# Antibody recognition of an Aliarcobacter HTH domain protein

The target was a DNA binding HTH domain-containing protein from Aliarcobacter, possibly one domain of it.

Target sequence, whose residues carry no prefix: MSRNESNLIFITLYQKYNKMMLSKKEVANELGISLRTLNRRMEEKAALPSYTKNGGIFLFPLESVSKYISALGKL

Starting antibody Fv, numbered sequentially along its heavy (H:) and light (L:) chains: VH: EVKLEESGGGLVQPGGSMKLSCATSGFEFTVSWVDWVRQSPEKGLEWVAEINHIYMSRATYYAESVKGRFTISRDDSKRRVYLQMNTLRAEDTGIYYCTGLNIKVAALEYWGQGTLVTVSA VL: DVVMTQTPLSLPVSLGNQASISCRSSQSVLSIIGITLLHWYLQKPGQSPKLLIYKASNRASGVPDRFSGSGSGTDFTLKISRVEAEDLGVYFCSQDLHDPGTFGSGTKLEIK

Co-folded model of the target and the binder:
Amino acid sequence: MSRNESNLIFITLYQKYNKMMLSKKEVANELGISLRTLNRRMEEKAALPSYTKNGGIFLFPLESVSKYISALGKL
Amino acid sequence: EVKLEESGGGLVQPGGSMKLSCATSGFEFTVSWVDWVRQSPEKGLEWVAEINHIYMSRATYYAESVKGRFTISRDDSKRRVYLQMNTLRAEDTGIYYCTGLNIKVAALEYWGQGTLVTVSA
Amino acid sequence: DVVMTQTPLSLPVSLGNQASISCRSSQSVLSIIGITLLHWYLQKPGQSPKLLIYKASNRASGVPDRFSGSGSGTDFTLKISRVEAEDLGVYFCSQDLHDPGTFGSGTKLEIK
Repeated sequence: MSRNESNLIFITLYQKYNKMMLSKKEVANELGISLRTLNRRMEEKAALPSYTKNGGIFLFPLESVSKYISALGKL
Repeated sequence: EVKLEESGGGLVQPGGSMKLSCATSGFEFTVSWVDWVRQSPEKGLEWVAEINHIYMSRATYYAESVKGRFTISRDDSKRRVYLQMNTLRAEDTGIYYCTGLNIKVAALEYWGQGTLVTVSA
Repeated sequence: DVVMTQTPLSLPVSLGNQASISCRSSQSVLSIIGITLLHWYLQKPGQSPKLLIYKASNRASGVPDRFSGSGSGTDFTLKISRVEAEDLGVYFCSQDLHDPGTFGSGTKLEIK
């Protein structure tokens, strides 16, 4: 059930970071990959959580990260 | 102190409509989802509907038995949740609880006193 | 839907004795992030359900340490080491990992 998994992951991330947006470094940590690997995947336009860019800063909504991780668990 | 307070229950004929309200205070409403759970002697505790917070797009979910008949909504400025119930049936009879997530424990810890809905000819 | 089967449905007990209630789920309630979404509630007469144990083994705030939860996978147990009069009521297990969330039919704890 990805809905309840997504909800659980959202609150888990919120408890850990106490914010609604994660940085690239934080997303890399949660996906279990290096920042270098994340940057490469972004350059290759691989499937990743959605993000916004403000200047040189990338921000990933908790909703996007939680849904992405939930979907990986279904693979 | 966390409070959830249901209102709007009563007696209604089959095919009728009713709107329940849940007033909430004292918990992190803006990052919590709210569920309606009903209780009847025949079916026990039964999940009915859920509405998420704005950071999960206020997504709504319904038990199959109520889809198309019930609508959950929330008013964040008033810290209220509603359950519009249409085309009511005898099997919808029960005590309706408004329930809230305690985000710290990841469980429905907060329950109102319940409001009785009786669907009878 | 995930079926939550409680045994026994009625549990008469003498005050001061141990009580043990079983809950079995038709599917595992372990999330992909390693959290077991199995909870226990107590409903006293005329009251709404009150959270007792969350995530299989954690006591909710204000719950005495005579209550303990255990189990994994599909088999779970709630134990009350020394039953007191205030413990009487109906105990429910629940899962909210699988959609829809579901509840057991309840176990009525009553004085023998």

All structures and effects on binding described here were inferred by computation, and none was measured.

## Round 1

The mutation of E to W at position H:50, in CDR-H2, left predicted affinity about the same. H:E50 had formed a salt bridge with R3 and a hydrogen bond to N7, whereas tryptophan simply lay against R3. An indole offers arginine a broad contact surface, which may have compensated for the lost polar bonds. The starting design remained the parent, the best design so far.

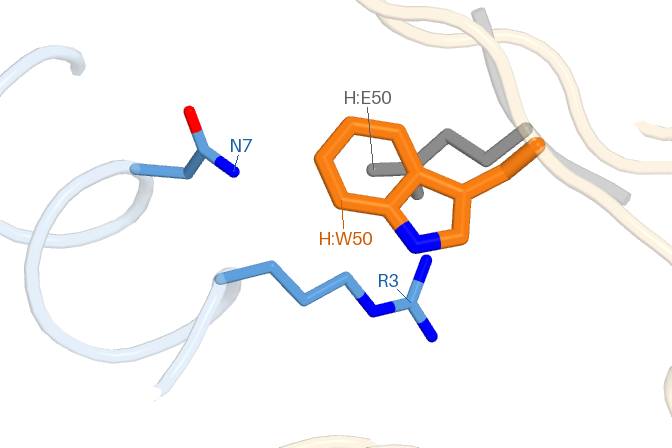
E to W at position H:50, with the old side chain gray, the new one orange and target residues R3 and N7 blue. Only one of the repeated predictions is pictured each time, with dashes for its possible hydrogen bonds; only those that persist from model to model count as bonds in the text.

## Round 2

A variant combining Y to W at position H:55, A to S at position H:106 and I to T at position L:32 ranked lower than the parent. H:W55 retained the contacts with F10 and M20, and H:S106 gained a hydrogen bond to Q15. In CDR-L1, however, L:T32 bonded to E5 without reproducing the isoleucine's packing against E5, S70 and G73. The hydrogen bonds from H:E50 to N7 and H:S57 to E63 also disappeared. Reduced nonpolar contact was a plausible cost, although no mutation could be singled out.

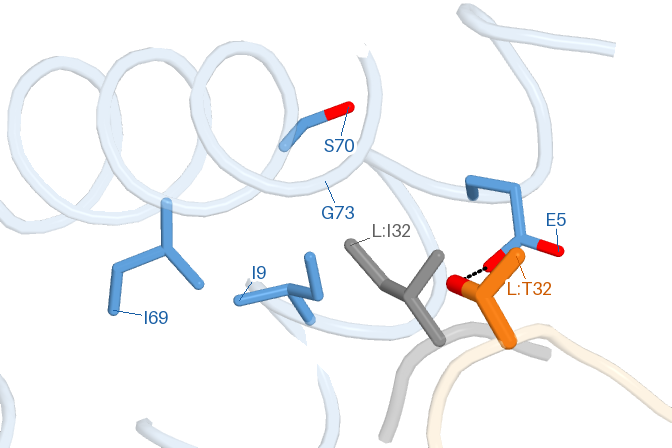
I to T at position L:32, beside target residues E5, I9, I69, S70 and G73.

## Round 3

With H to Y at position H:53, Y to R at position H:55 and D to N at position L:99, the modelled interface deteriorated. H:R55 kept contact with F10 and gained a salt bridge to E63 and a hydrogen bond to N7, but left M20. H:Y53 lost the histidine's hold on F10, and H:M56 also parted from that ring. Neutral L:N99 reduced the salt bridge with R3 to a hydrogen bond, while H:N52 released N7. The new ion pair apparently could not repay these losses.

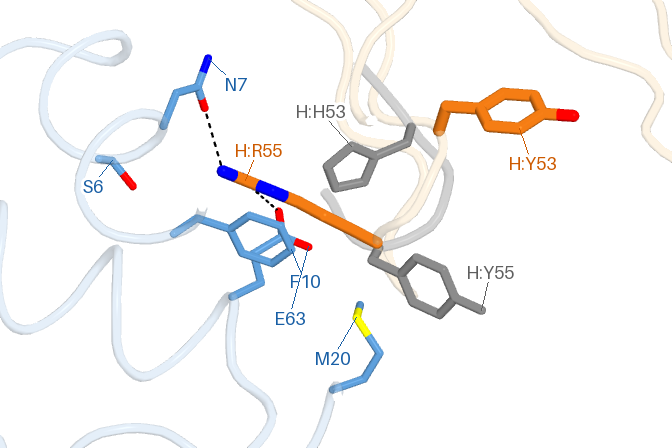
Y to R at position H:55 and H to Y at position H:53, near target residues N7, F10, M20 and E63.

## Round 4

Together, M to F at position H:56, S to T at position H:57 and L to I at position L:97 proved inferior by the score. H:F56 stayed against F10 and E63 and exchanged S6 for K67. H:T57 lost the serine's hydrogen bond to E63 despite retaining a hydroxyl. L:I97 gave up a backbone hydrogen bond to N4 and packing against E5. With further bonds to N7 and E5 missing elsewhere, the cost seemed to be spread across both chains.

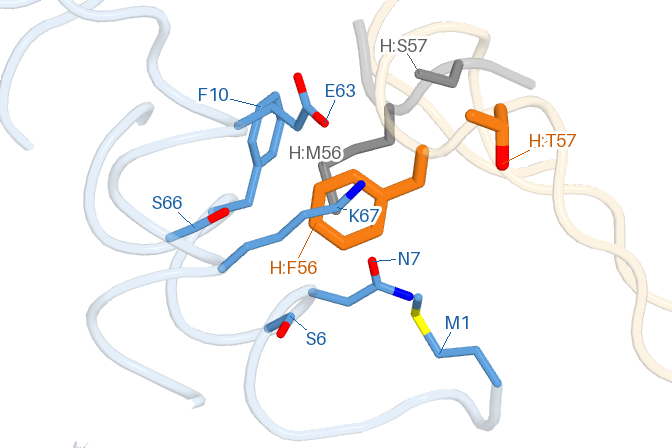
M to F at position H:56 and S to T at position H:57, with target residues including S6, F10, E63 and K67.

## Round 5

Tested alone, L to I at position L:97 ranked about level with the parent. This time the CDR-L3 isoleucine preserved the packing against E5. The backbone bond to N4 was again absent, while framework residue H:W47 gained contact with R3. Exchanging these two isomers was therefore insufficient by itself to explain round 4. The mutation was not retained.

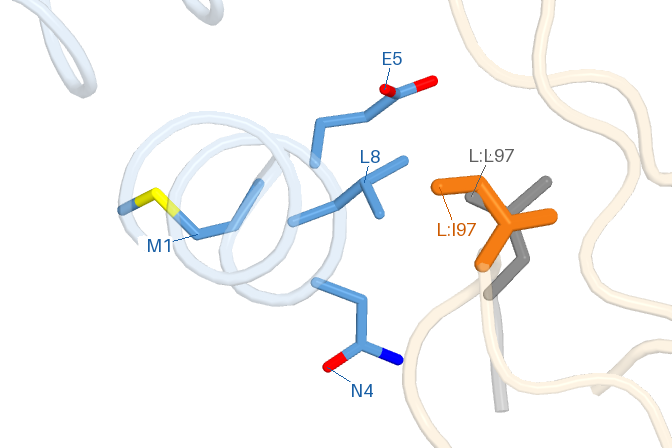
L to I at position L:97, among target residues M1, N4, E5 and L8.

## Round 6

Changing N to V at position H:52 lowered predicted affinity. The CDR-H2 asparagine had formed a hydrogen bond with N7, whereas valine, which has no polar side-chain atoms, found no lasting contact. Nearby, H:W33 gained contact with F10 and H:Y55 lost it. This single mutation suggested that N7 was better served by a polar partner here than by a nonpolar group of similar size.

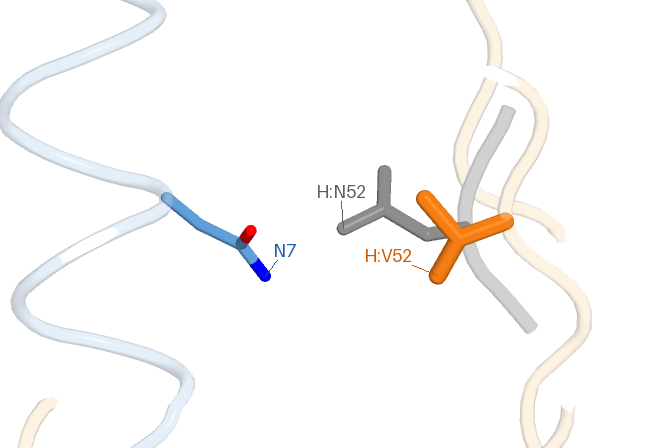
N to V at position H:52, opposite target residue N7.

## Round 7

After E to Y at position H:28, in CDR-H1, the design ranked lower. The glutamate had only grazed Y14, and tyrosine made no stable contact. Elsewhere, the H:K104 backbone gained a bond to Q15, while L:I32 lost S70 and L:I33 lost T12. The local contacts did not explain the decline.

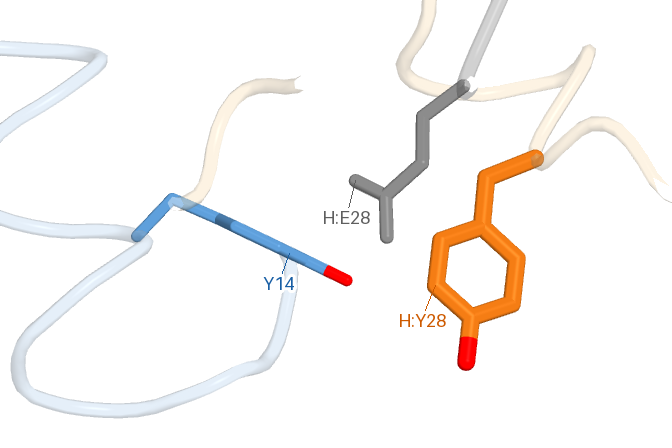
E to Y at position H:28, shown with target residue Y14.

## Round 8

The single mutation M to D at position H:56 made the design far inferior by the score. Methionine had rested against S6, F10 and E63. The variant could not be placed reliably on the target, so its contacts were uncertain. Judging from the parent, aspartate probably removed nonpolar cover from F10 and brought a negative charge close to that of E63.

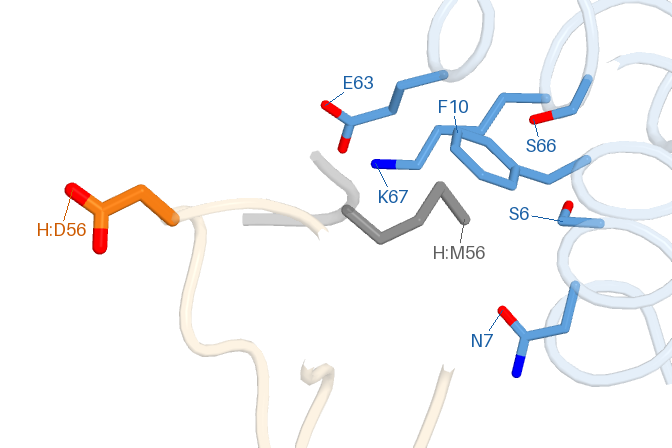
M to D at position H:56, with the variant superimposed on the parent's pose near target residues S6, F10 and E63.

## Round 9

When I to V at position H:103, E to D at position H:109 and G to I at position L:101 were combined, the modelled interface improved. In CDR-H3, H:I103 had touched Y14 and bonded through its backbone to Q15, while the smaller valine settled against I11. Neither acid at H:109 engaged the target, and L:I101 merely brushed N4. H:W47 gained contact with R3. A subtle change in loop fit may have helped, but the contributions could not be separated. This variant became the parent.

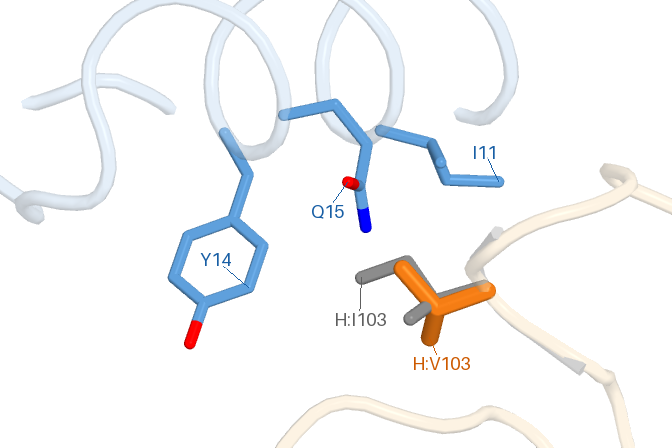
I to V at position H:103, alongside target residues I11, Y14 and Q15.

## Round 10

On the new parent, M to F at position H:56 left the ranking essentially unchanged. Phenylalanine preserved the contacts with S6, F10 and E63 and extended to N7 and K67. H:E28 gained a hydrogen bond to Y14, but H:S57 lost its bond to E63. Read with round 8, this suggested that the site needed a sizeable nonpolar side chain, with no clear benefit from additional bulk. Methionine was kept.

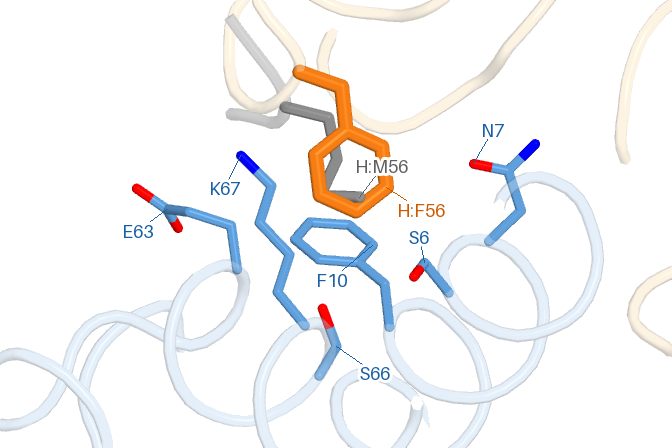
M to F at position H:56, facing target residues S6, N7, F10, E63 and K67.

## Round 11

The combination of H to N at position H:53, M to F at position H:56 and D to T at position L:99 had about the same predicted affinity as the parent. H:N53 retained only a faint contact with F10, while H:F56 again reached K67. L:T99 traded the salt bridge to R3 for a hydrogen bond to N4. Elsewhere, a bond to Y14 appeared and bonds to N7 and E63 vanished. Gains and losses may have balanced, and the parent stood.

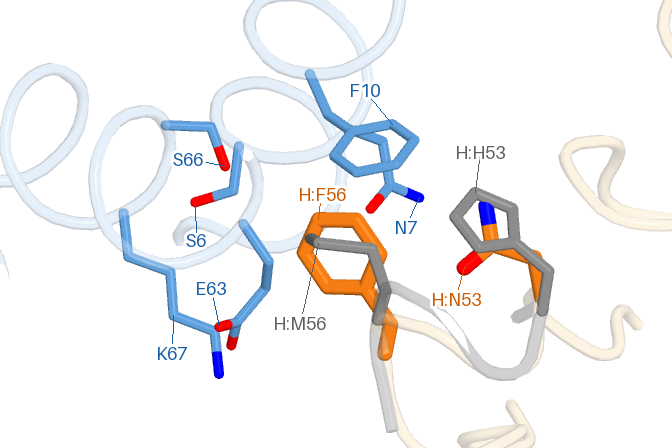
M to F at position H:56 and H to N at position H:53, near target residues S6, F10, E63 and K67.

## Round 12

A lone mutation, L to Q at position L:37, raised predicted affinity. Both side chains at this CDR-L1 site lay against target residue L8, and the only other change was the loss of the L:L97 backbone bond to N4. Glutamine can pack through its methylene groups while exposing its amide to water, which might suit the edge of a nonpolar patch, but the contacts did not account for the gain. The mutation was carried forward.

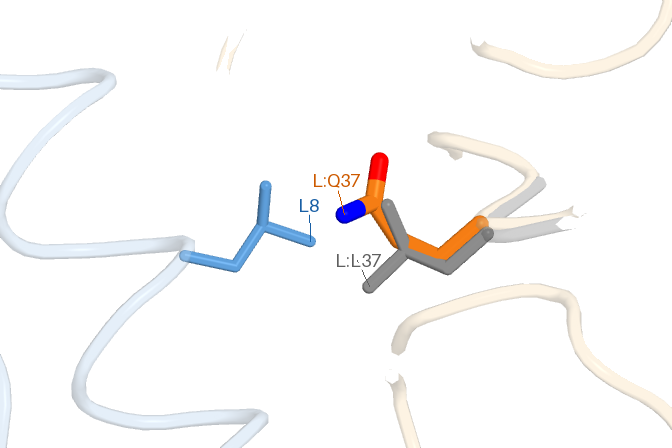
L to Q at position L:37, next to target residue L8.

## Round 13

Introducing I to K at position H:54, L to P at position H:108 and D to S at position L:96 gave a design superior by the score. Neither heavy-chain position held the target before or after, and L:S96, like the aspartate in the parent, only skimmed N4. The visible gain came at unchanged L:D99, which added packing and a hydrogen bond with S2 and a bond to the R3 backbone. The benefit was probably indirect, perhaps through loop shape or local charge. All three mutations entered the parent.

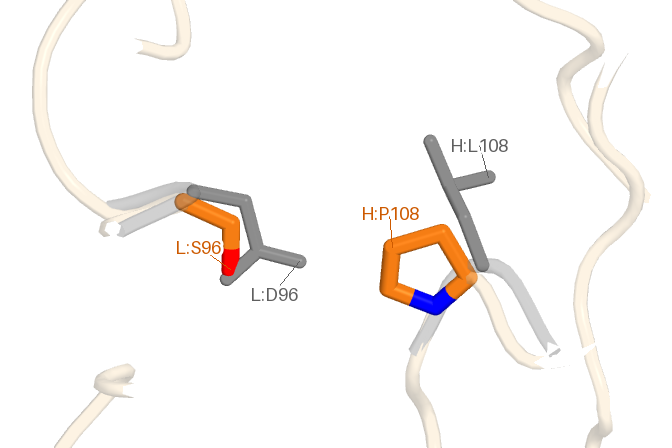
D to S at position L:96 and L to P at position H:108, with no target residue near enough to be drawn.

## Round 14

With V to A at position H:31, S to K at position L:31 and I to L at position L:33, the design ranked far lower. H:A31 still met Y14, but L:K31 lost the serine's light contacts with E5 and L8. Where L:I33 had spanned L8, I9 and T12, leucine reached only I9. Neighbouring L:I32 lost its backbone bond to E5 and its contact with G73, and H:V103 left Y14, which it had reached in the parent. The pattern pointed to a disturbed CDR-L1 without isolating the cause.

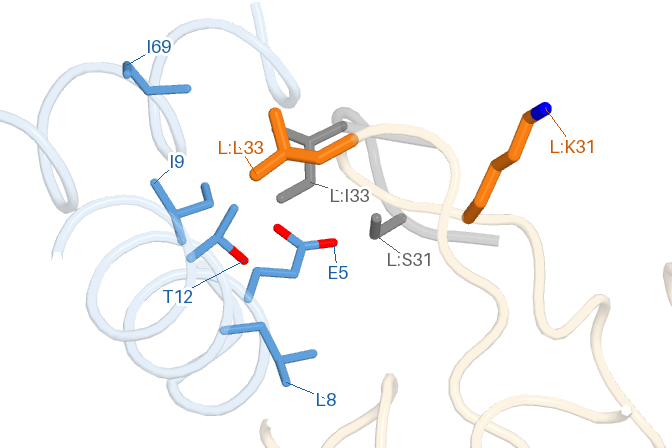
I to L at position L:33 and S to K at position L:31, with target residues E5, L8, I9 and T12.

## Round 15

Following Y to M at position H:55, I to K at position L:33 and I to H at position L:101, the modelled interface deteriorated sharply. H:M55 maintained contact with F10 and M20, and L:H101 gained a hydrogen bond to N4. L:K33, however, scarcely reached I9 and abandoned L8 and T12, while L:I35 also lost L8. Placing a charge against this largely nonpolar helix face was the likeliest cause, though it was not tested alone.

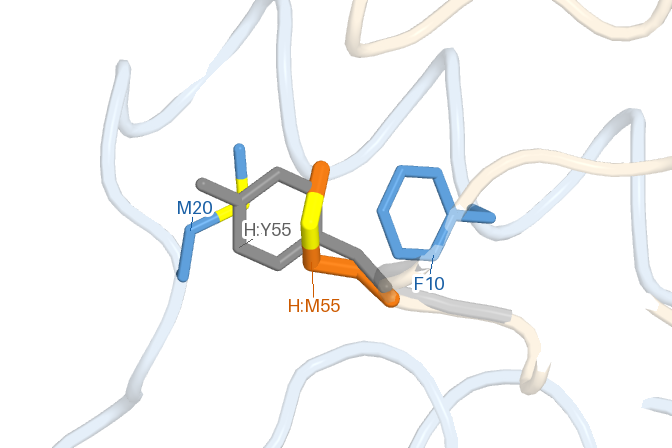
Y to M at position H:55, beside target residues F10 and M20.

## Round 16

The mutations Y to L at position H:55, V to I at position H:103 and S to K at position L:31 gave much lower predicted affinity. H:L55 still touched F10 and M20. H:I103 kept I11 and the backbone bond to Q15 but lost Y14. L:K31 only grazed E5, L:I35 lost L8, and L:I32 shed its bond to E5 and its contact with G73, as in round 14. This recurrence suggested that lysine at L:31 unsettled the loop, although other mutations accompanied it both times.

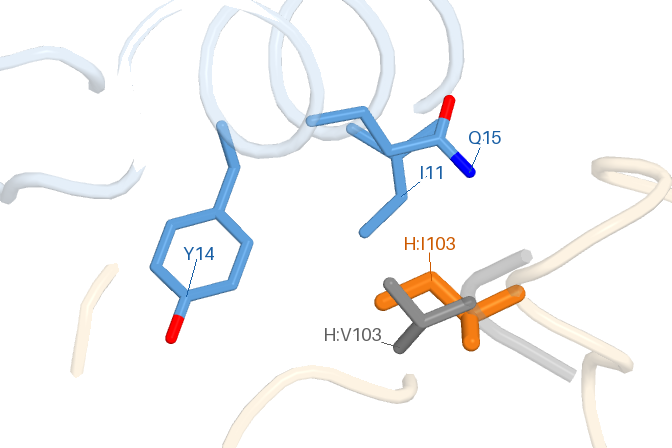
V to I at position H:103, near target residues I11, Y14 and Q15.

## The resulting design

The best design emerged from round 13 and ranked far higher than the start, with a confidently predicted interface. It carried H:K54, H:V103, H:P108, H:D109, L:Q37, L:S96 and L:I101.

Final sequence: VH: EVKLEESGGGLVQPGGSMKLSCATSGFEFTVSWVDWVRQSPEKGLEWVAEINHKYMSRATYYAESVKGRFTISRDDSKRRVYLQMNTLRAEDTGIYYCTGLNVKVAAPDYWGQGTLVTVSA VL: DVVMTQTPLSLPVSLGNQASISCRSSQSVLSIIGITQLHWYLQKPGQSPKLLIYKASNRASGVPDRFSGSGSGTDFTLKISRVEAEDLGVYFCSQSLHDPITFGSGTKLEIK

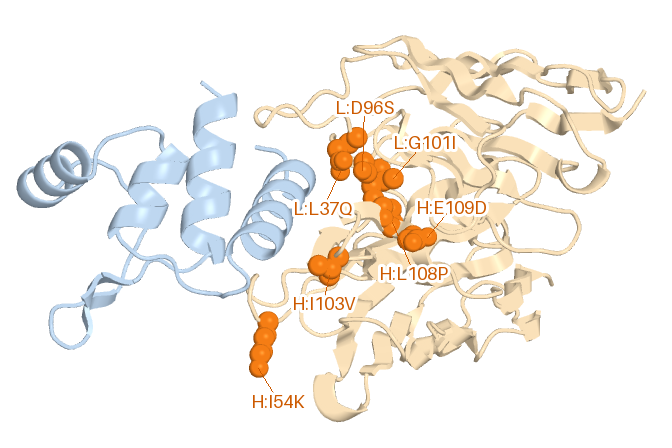
The whole final complex, with the target pale blue, the binder pale orange and side chains that differ from the start as orange spheres.

## What the target asked of a binder

The predictions favored nonpolar cover for the target's helical surface. In the light chain, L:I32, L:I33 and L:I35 covered the region around L8, I9, T12 and G73. In the heavy chain, H:H53, H:Y55 and H:M56 gathered around F10, with phenylalanine an acceptable alternative at H:56. H:V31, H:W33, H:L101 and H:V103 covered I11 and Y14 between them.

Polar partners completed the favored interface: H:N52 for N7, H:S57 for E63, the CDR-H3 backbone for Q15, and the acids H:E50 and L:D99 for R3 and its neighbours. Each salt bridge to R3 was nevertheless dispensable in one variant.

The predictions disfavored aspartate at H:56, valine at H:52 and tyrosine at H:28. Combined mutations also cautioned against lysine at L:31 and against replacing L:I32, L:I33 or H:Y55, with less certainty about individual causes. Gains in predicted affinity came from variants that preserved these central side chains and adjusted the residues around them.